Biochemist: This site on bacterial very short patch repair endonuclease mixes aromatic rings and methionines with charged side chains, so a binder must cover greasy surface without stranding polar groups.

The target is: MRTDPMRSALMSKVRGKDTQPELIVRRKLHELGGRFRLHRRDLPGSPDIVMPSRNVALFVHGCFWHRHENCKMASMPKTRQDFWREKFDANMARDQRNMTDLERLGWRVEVIWECETRKREALSGRLKHLLTNSSKS

The starting minibinder is: SVEEFYDLLDDEELPEDEKFIREVAKDMFEEFIKKGMGEEGMIYAYNNFQDMKKEYKKMKKEAEQ

The predicted pose of the binder on its target:
């Protein structure tokens, strides 16, 4: 009986807007007055966020799936290790190809990791930097 | 708690070939507890559990083609 209220409270926290990395980044960019496009499918890798006036293609990467180096959230599964290794290797190879292709098209490629979206002051500072120094410098 | 997280995962009915995904999520949360990431770790592990289910189903569908 009491498990229903506790389960509901937990599920509310899990499904909250403030826990979805891409939405966190988009909301902060909007608050900072940035102009951007979402999911340009005509670009390699379909970047999550594109700022055309600043020639920036931005990916919001899950730390687990894209293997964020030296990150607590990039845990390694202990079961079915061959399956996961193959999946992670394919993801990283695809990430590298997409970044290379975007750079060849003249885009500045930036990655924000999921764990970085949880540190709101640092995220804000990084996004402000992208909005003011988007090209070279 | 750990028991609440396990109950949440165990309440989901999974095909036999997908049940290993539950184990991965449980291991992930246990690692986060050791690293002092209680509630944040639980949210992360649960979200990845859902993503793993979606990704595995997608991979099975692609293999049928």
């Amino acid at each position: 009986m009491r498990t229903d209220p506790m389960r509901s409270a937990l599920m509310s926290k899990v499904r909250g807007k403030d826990t979805q990395p891409e939405l966190i980044v988009r909301r902060k960019l909007h608050e900072l007055g940035g102009r951007f496009r979402l999911h340009r499918r005509d670009l390699p890798g379909s970047p999550d966020i594109v700022m055309p006036s600043r020639n920036v293609a931005l990916f919001v990467h899950g730390c687990f799936w894209h293997r964020h180096e030296n990150c607590k959230m990039a845990s390694m599964p202990k079961t079915r290790q061959d399956f996961w290794r193959e999946k992670f290797d394919a993801n990283m190879a695809r990430d590298q190809r997409n970044m290379t292709d975007l750079e060849r098209l003249g885009w500045r490629v930036e990655v924000i990791w999921e764990c970085e979206t949880r540190k709101r002051e640092a995220l804000s500072g990084r996004l402000k930097h992208l909005l003011t120094n988007s090209s070279k410098s | 708690s750990v028991e609440e997280f396990y109950d949440l995962l165990d309440d989901e009915e999974l095909p036999e070939d997908e049940k290993f995904i539950r184990e991965v999520a449980k291991d992930m949360f246990e690692e986060f507890i050791k690293k002092g990431m209680g509630e944040e770790g639980m949210i992360y592990a649960y979200n990845n559990f859902q993503d793993m289910k979606k990704e595995y189903k997608k991979m099975k569908k692609e293999a049928e083609q």

Structural biologist: All structures and outcomes here are computed predictions, not measurements.

Biochemist: Each mutant edits the best binder so far, the parent sequence. What do E4K and N48L do?

Structural biologist: The modelled interface deteriorates. Originally, E4 in helix 1 touches target M6, while N48 in helix 3 meets target F64 and hydrogen-bonds to W65. Leucine cannot form that bond, but the mutant has no reliable placement, and either edit could be responsible.

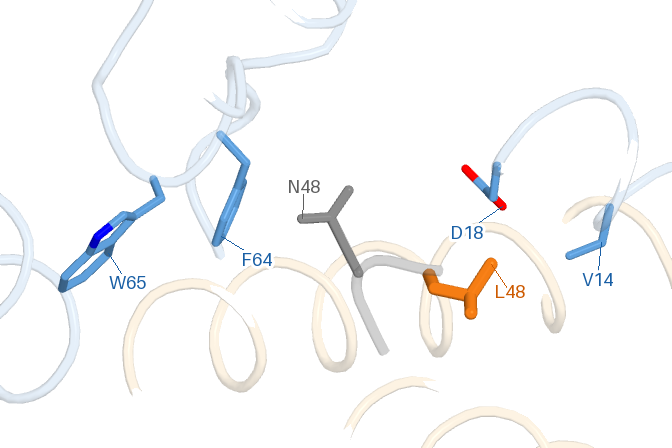
N48L beside target V14, D18, F64 and W65, with the old side chain gray, the new orange and target residues blue. Here and below, any dashes link polar atoms that lie close in one sampled model; the text follows the consensus of the predictions, so the two can differ.

Biochemist: And E40Y, in helix 3?

Structural biologist: It is predicted to be deleterious. E40 forms a salt bridge with target R118. Removing the charge may explain the result, though the new contacts are uncertain.

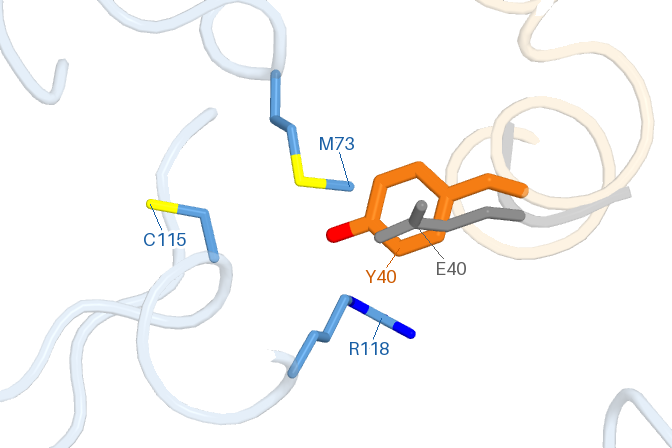
E40Y overlaid on the earlier pose, near target M73, C115 and R118.

Biochemist: What about V24L with F32I, in helix 2?

Structural biologist: Together they worsen the modelled interface. V24 rests on target P77, and F32 on target M73. Both replacements remain hydrophobic, suggesting that shape matters, but no dependable pose shows how.

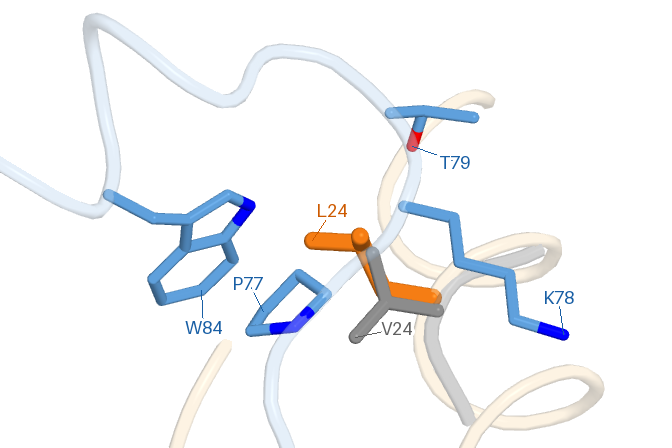
V24L overlaid on the earlier pose, near target P77, K78, T79 and W84.

Biochemist: How does E55W, in helix 3, fare?

Structural biologist: It is predicted to be neutral. Tryptophan keeps the contact with target W65 but gives up the salt bridge to K87. Binder N48 loses its hydrogen bond, while binder N47 gains bonds to target Q20 and the T19 backbone, perhaps compensating. The edit is not kept.

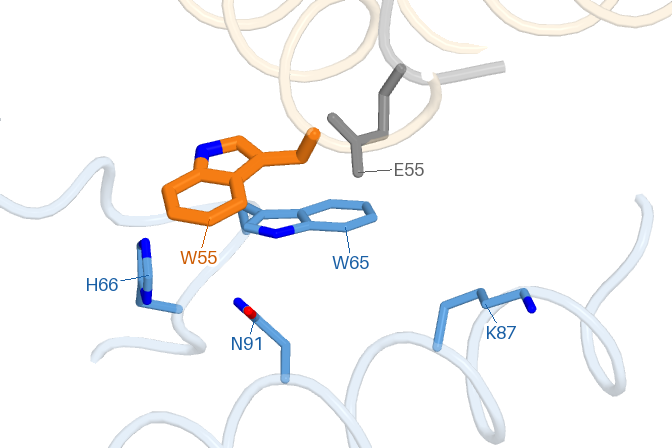
E55W with target W65, H66, K87 and N91.

Biochemist: And V24I alone?

Structural biologist: The modelled interface deteriorates. The binder's placement becomes uncertain, so I can only infer that the space against target P77 suits the smaller valine.

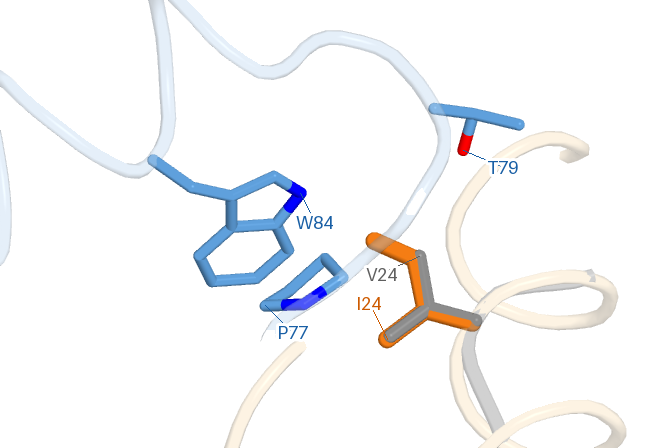
V24I overlaid on the earlier pose, near target P77, T79 and W84.

Biochemist: What comes of D27W with M42N?

Structural biologist: That pair is predicted to be deleterious. D27 in helix 2 only grazes target K78, whereas M42 in helix 3 lies against target L10. A short amide probably suits leucine poorly, but the edits are inseparable here and the pose is unresolved.

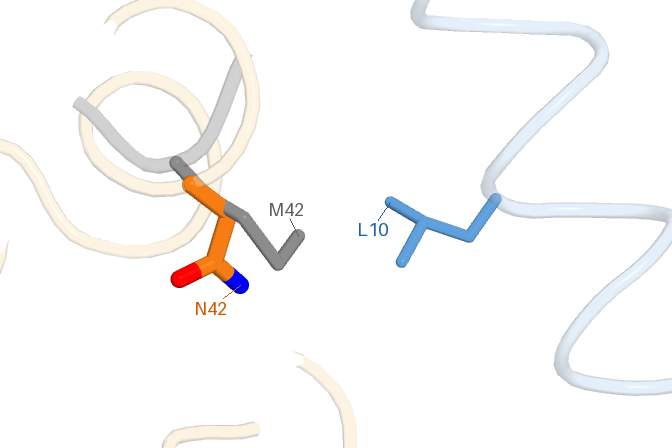
M42N overlaid on the earlier pose, beside target L10.

Biochemist: What does N48W do?

Structural biologist: It worsens the modelled interface, leaving no trustworthy pose. A bulky indole may not fit where asparagine meets target F64 and W65.

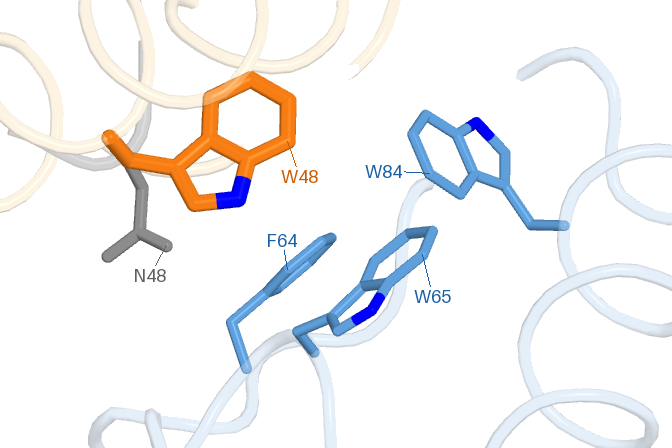
N48W with target F64, W65 and W84.

Biochemist: And N47D with D51N, in helix 3?

Structural biologist: They are predicted to be deleterious. N47 skims target V14 and T19, and D51 lies on target W65. The swap moves a negative charge while preserving shape, but without a credible pose the contacts offer no explanation.

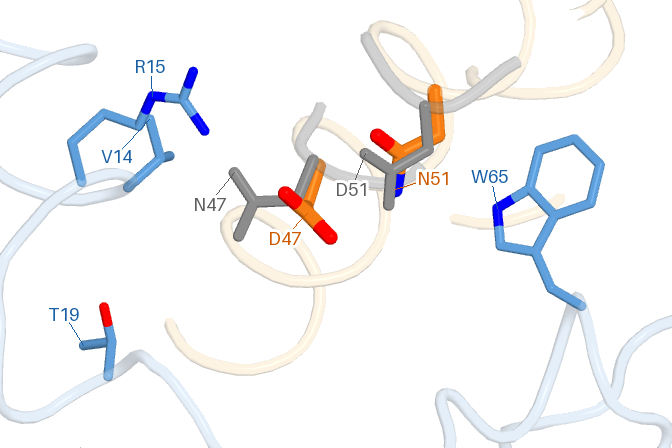
N47D and D51N with target V14, R15, T19 and W65.

Biochemist: What about F32Y with D51Q?

Structural biologist: The modelled interface improves, making this the parent sequence. Y32 still rests on target M73, and its hydroxyl adds a bond to that residue's backbone. Q51 stays against target W65, now without a charge. Binder Y44 loses its bonds to the target backbone, while Y46 gains one to target R15 and N47 to the target's T19 backbone. Neither edit alone can take the credit.

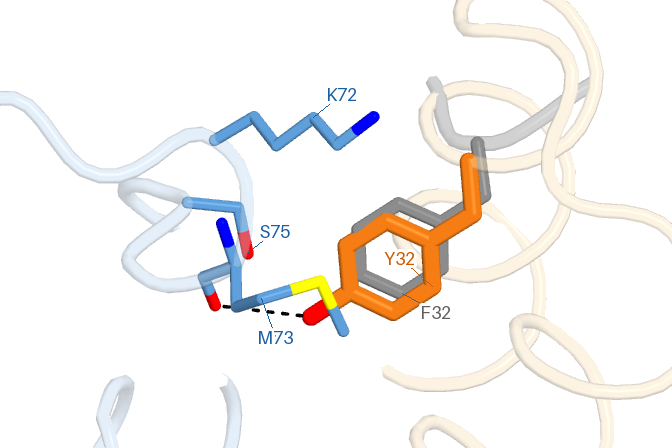
F32Y with target K72, M73 and S75.

Biochemist: How do D11E and F20Q fare?

Structural biologist: The pair is predicted to be deleterious. In helix 1, E11 preserves the salt bridge to target R7. In helix 2, F20's packing against target R80 and W84 gives way to a hydrogen bond with R80 and contact with F83. Losing the ring may matter, though binder E40 also loses its salt bridge.

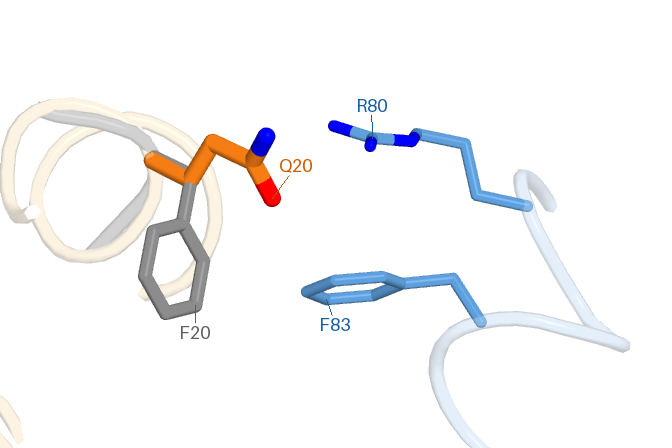
F20Q near target R80 and F83, with the old binder overlaid on the new pose.

Biochemist: And M28Q with M59H?

Structural biologist: They are predicted to be beneficial, and both join the parent sequence. Position 28 in helix 2 trades packing against target F64 for a hydrogen bond to S75. In helix 3, H59 stays on target F83, and Y56 gains a bond to target R80. The added polar pairing plausibly helps.

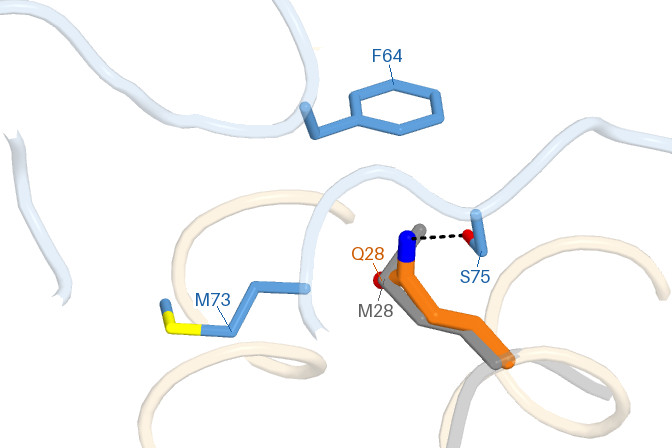
M28Q with target F64, M73 and S75.

Biochemist: What happens with N48I and H59W?

Structural biologist: The modelled interface deteriorates sharply. I48 touches target F64 but cannot hydrogen-bond to W65, and binder N47 loses its bonds too. W59 keeps target F83 and adds a bond to E86, but binder K58 approaches the like-charged target K87. Lost bonds and repulsion could both contribute.

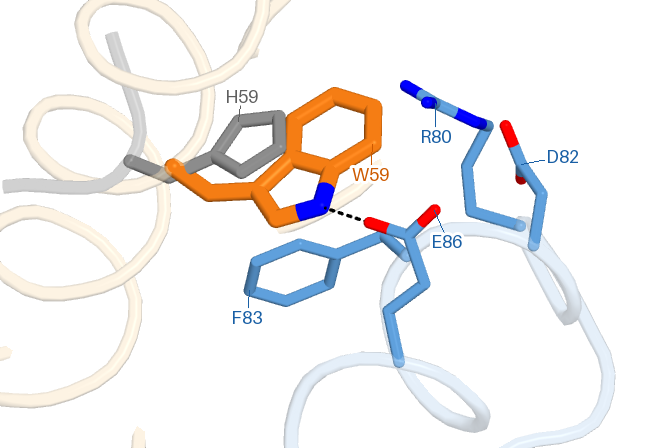
H59W with target R80, D82, F83 and E86.

Biochemist: And E39L, early in helix 3?

Structural biologist: It is predicted to be strongly deleterious. E39 lies along target K13 in a salt bridge, whereas leucine hardly reaches target L10, K13 or V14. Binder N47 also loses its bond to target Q20. Apparently a charge pair is surrendered for very little packing.

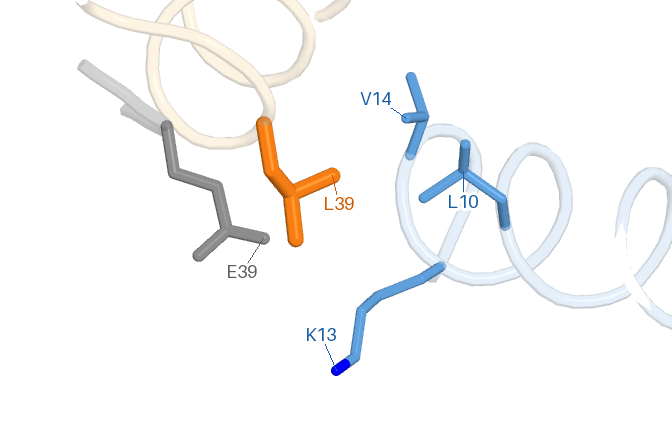
E39L with target L10, K13 and V14.

Biochemist: What about E40D with H59M?

Structural biologist: Here the modelled interface deteriorates. D40 still pairs with target R118 and M59 still touches target F83, so direct contacts explain little. The cost may be indirect, since binder N48 and Y56 lose their bonds to target W65 and R80.

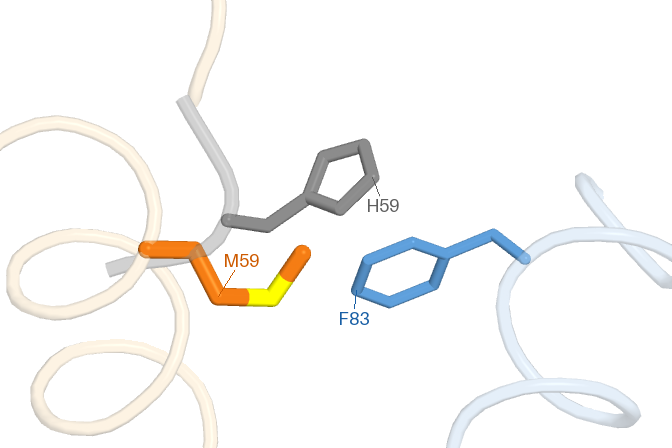
H59M beside target F83.

Biochemist: What does Y44S, in helix 3, do?

Structural biologist: The modelled interface improves greatly, and this becomes the parent sequence. Tyrosine lies against target M73, E114 and R118. Serine instead hydrogen-bonds to target E114, and binder E40 settles against target M73. A small hydroxyl group seems to suit this charged spot better than a bulky ring.

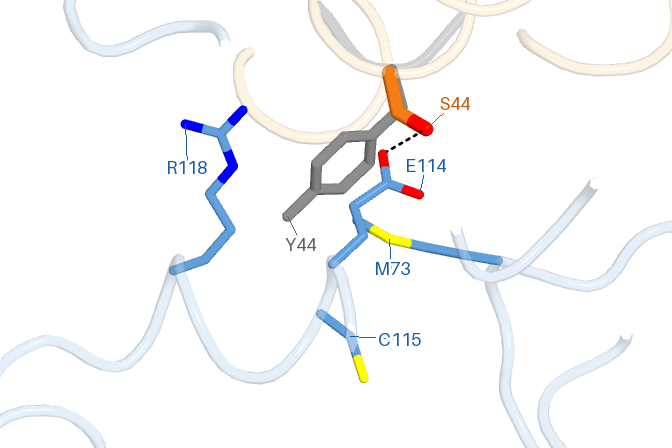
Y44S with target M73, E114, C115 and R118.

Biochemist: And E55V?

Structural biologist: The modelled interface holds roughly steady, and the parent sequence stays. Valine maintains contact with target W65 and K87 without the salt bridge, suggesting, as E55W does, that this bridge is dispensable.

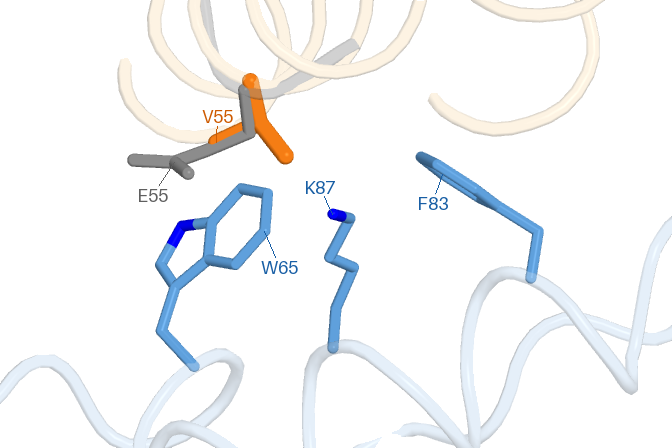
E55V with target W65, F83 and K87.

Biochemist: How about Q51M with E55K?

Structural biologist: This mutant is predicted to be deleterious. Both positions still touch target W65, but K55 loses contact with target K87, possibly through repulsion. Binder N48 also loses its hydrogen bond, and either edit could be the cause.

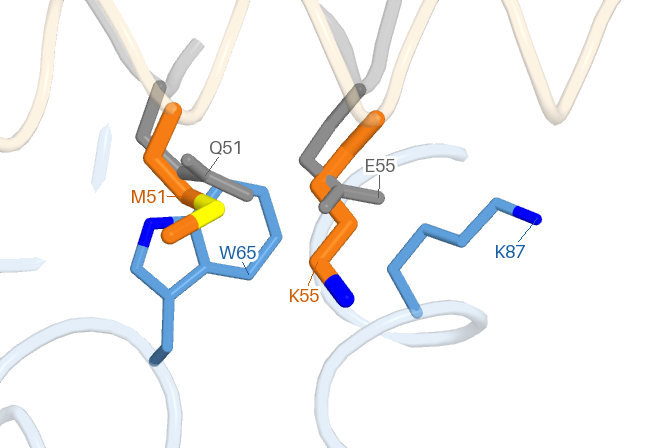
E55K and Q51M with target W65 and K87.

Biochemist: And Y46R with M52W, in helix 3?

Structural biologist: The modelled interface deteriorates markedly. R46 retains contact with target V14 but brings positive charge beside R15. M52 reaches target F64, W65 and W84, whereas the rigid tryptophan misses F64, and binder N48 and Y56 lose their hydrogen bonds. Charge and shape may both be at fault.

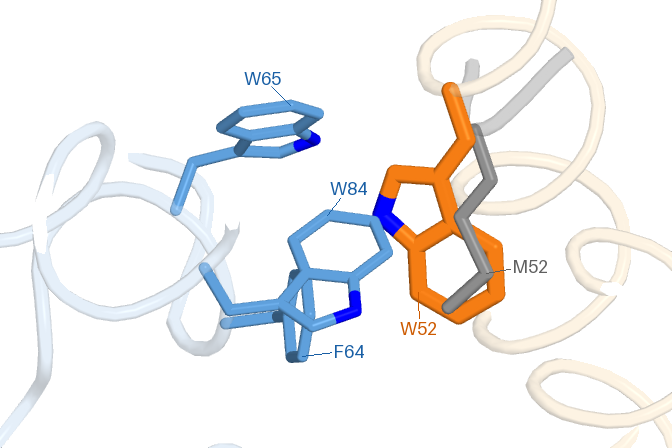
M52W with target F64, W65 and W84.

Biochemist: Which design comes out best?

Structural biologist: The one carrying M28Q, F32Y, Y44S, D51Q and M59H. Its interface is confidently modelled and far improved over the start.

Its sequence is: SVEEFYDLLDDEELPEDEKFIREVAKDQFEEYIKKGMGEEGMISAYNNFQQMKKEYKKHKKEAEQ

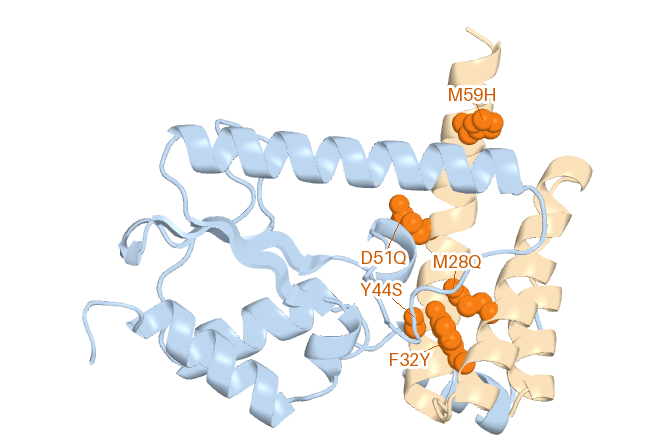
The whole final complex, with the target pale blue, the binder pale orange and side chains differing from the start as orange spheres.

Biochemist: So what does this target want from a binder?

Structural biologist: The predictions favor hydrophobic packing interspersed with well-placed polar groups. Helix 3 carries most of the interface: flexible M52 lies against target F64, W65 and W84, small S44 bonds to target E114, and the amides N47 and N48 bond to target T19, Q20 and W65. Helix 2 offers compact V24 to target P77, with Q28 bonding to target S75 and Y32 to the target's M73 backbone, although those two edits are never isolated.

They also favor keeping glutamate at binder positions 39 and 40, even though neither salt bridge persists in the final model. Position 55 tolerates uncharged replacements. They disfavor enlarging V24 or making N48 bulky or hydrophobic and, less certainly because those edits come in pairs, placing positive charge near target R15 or K87.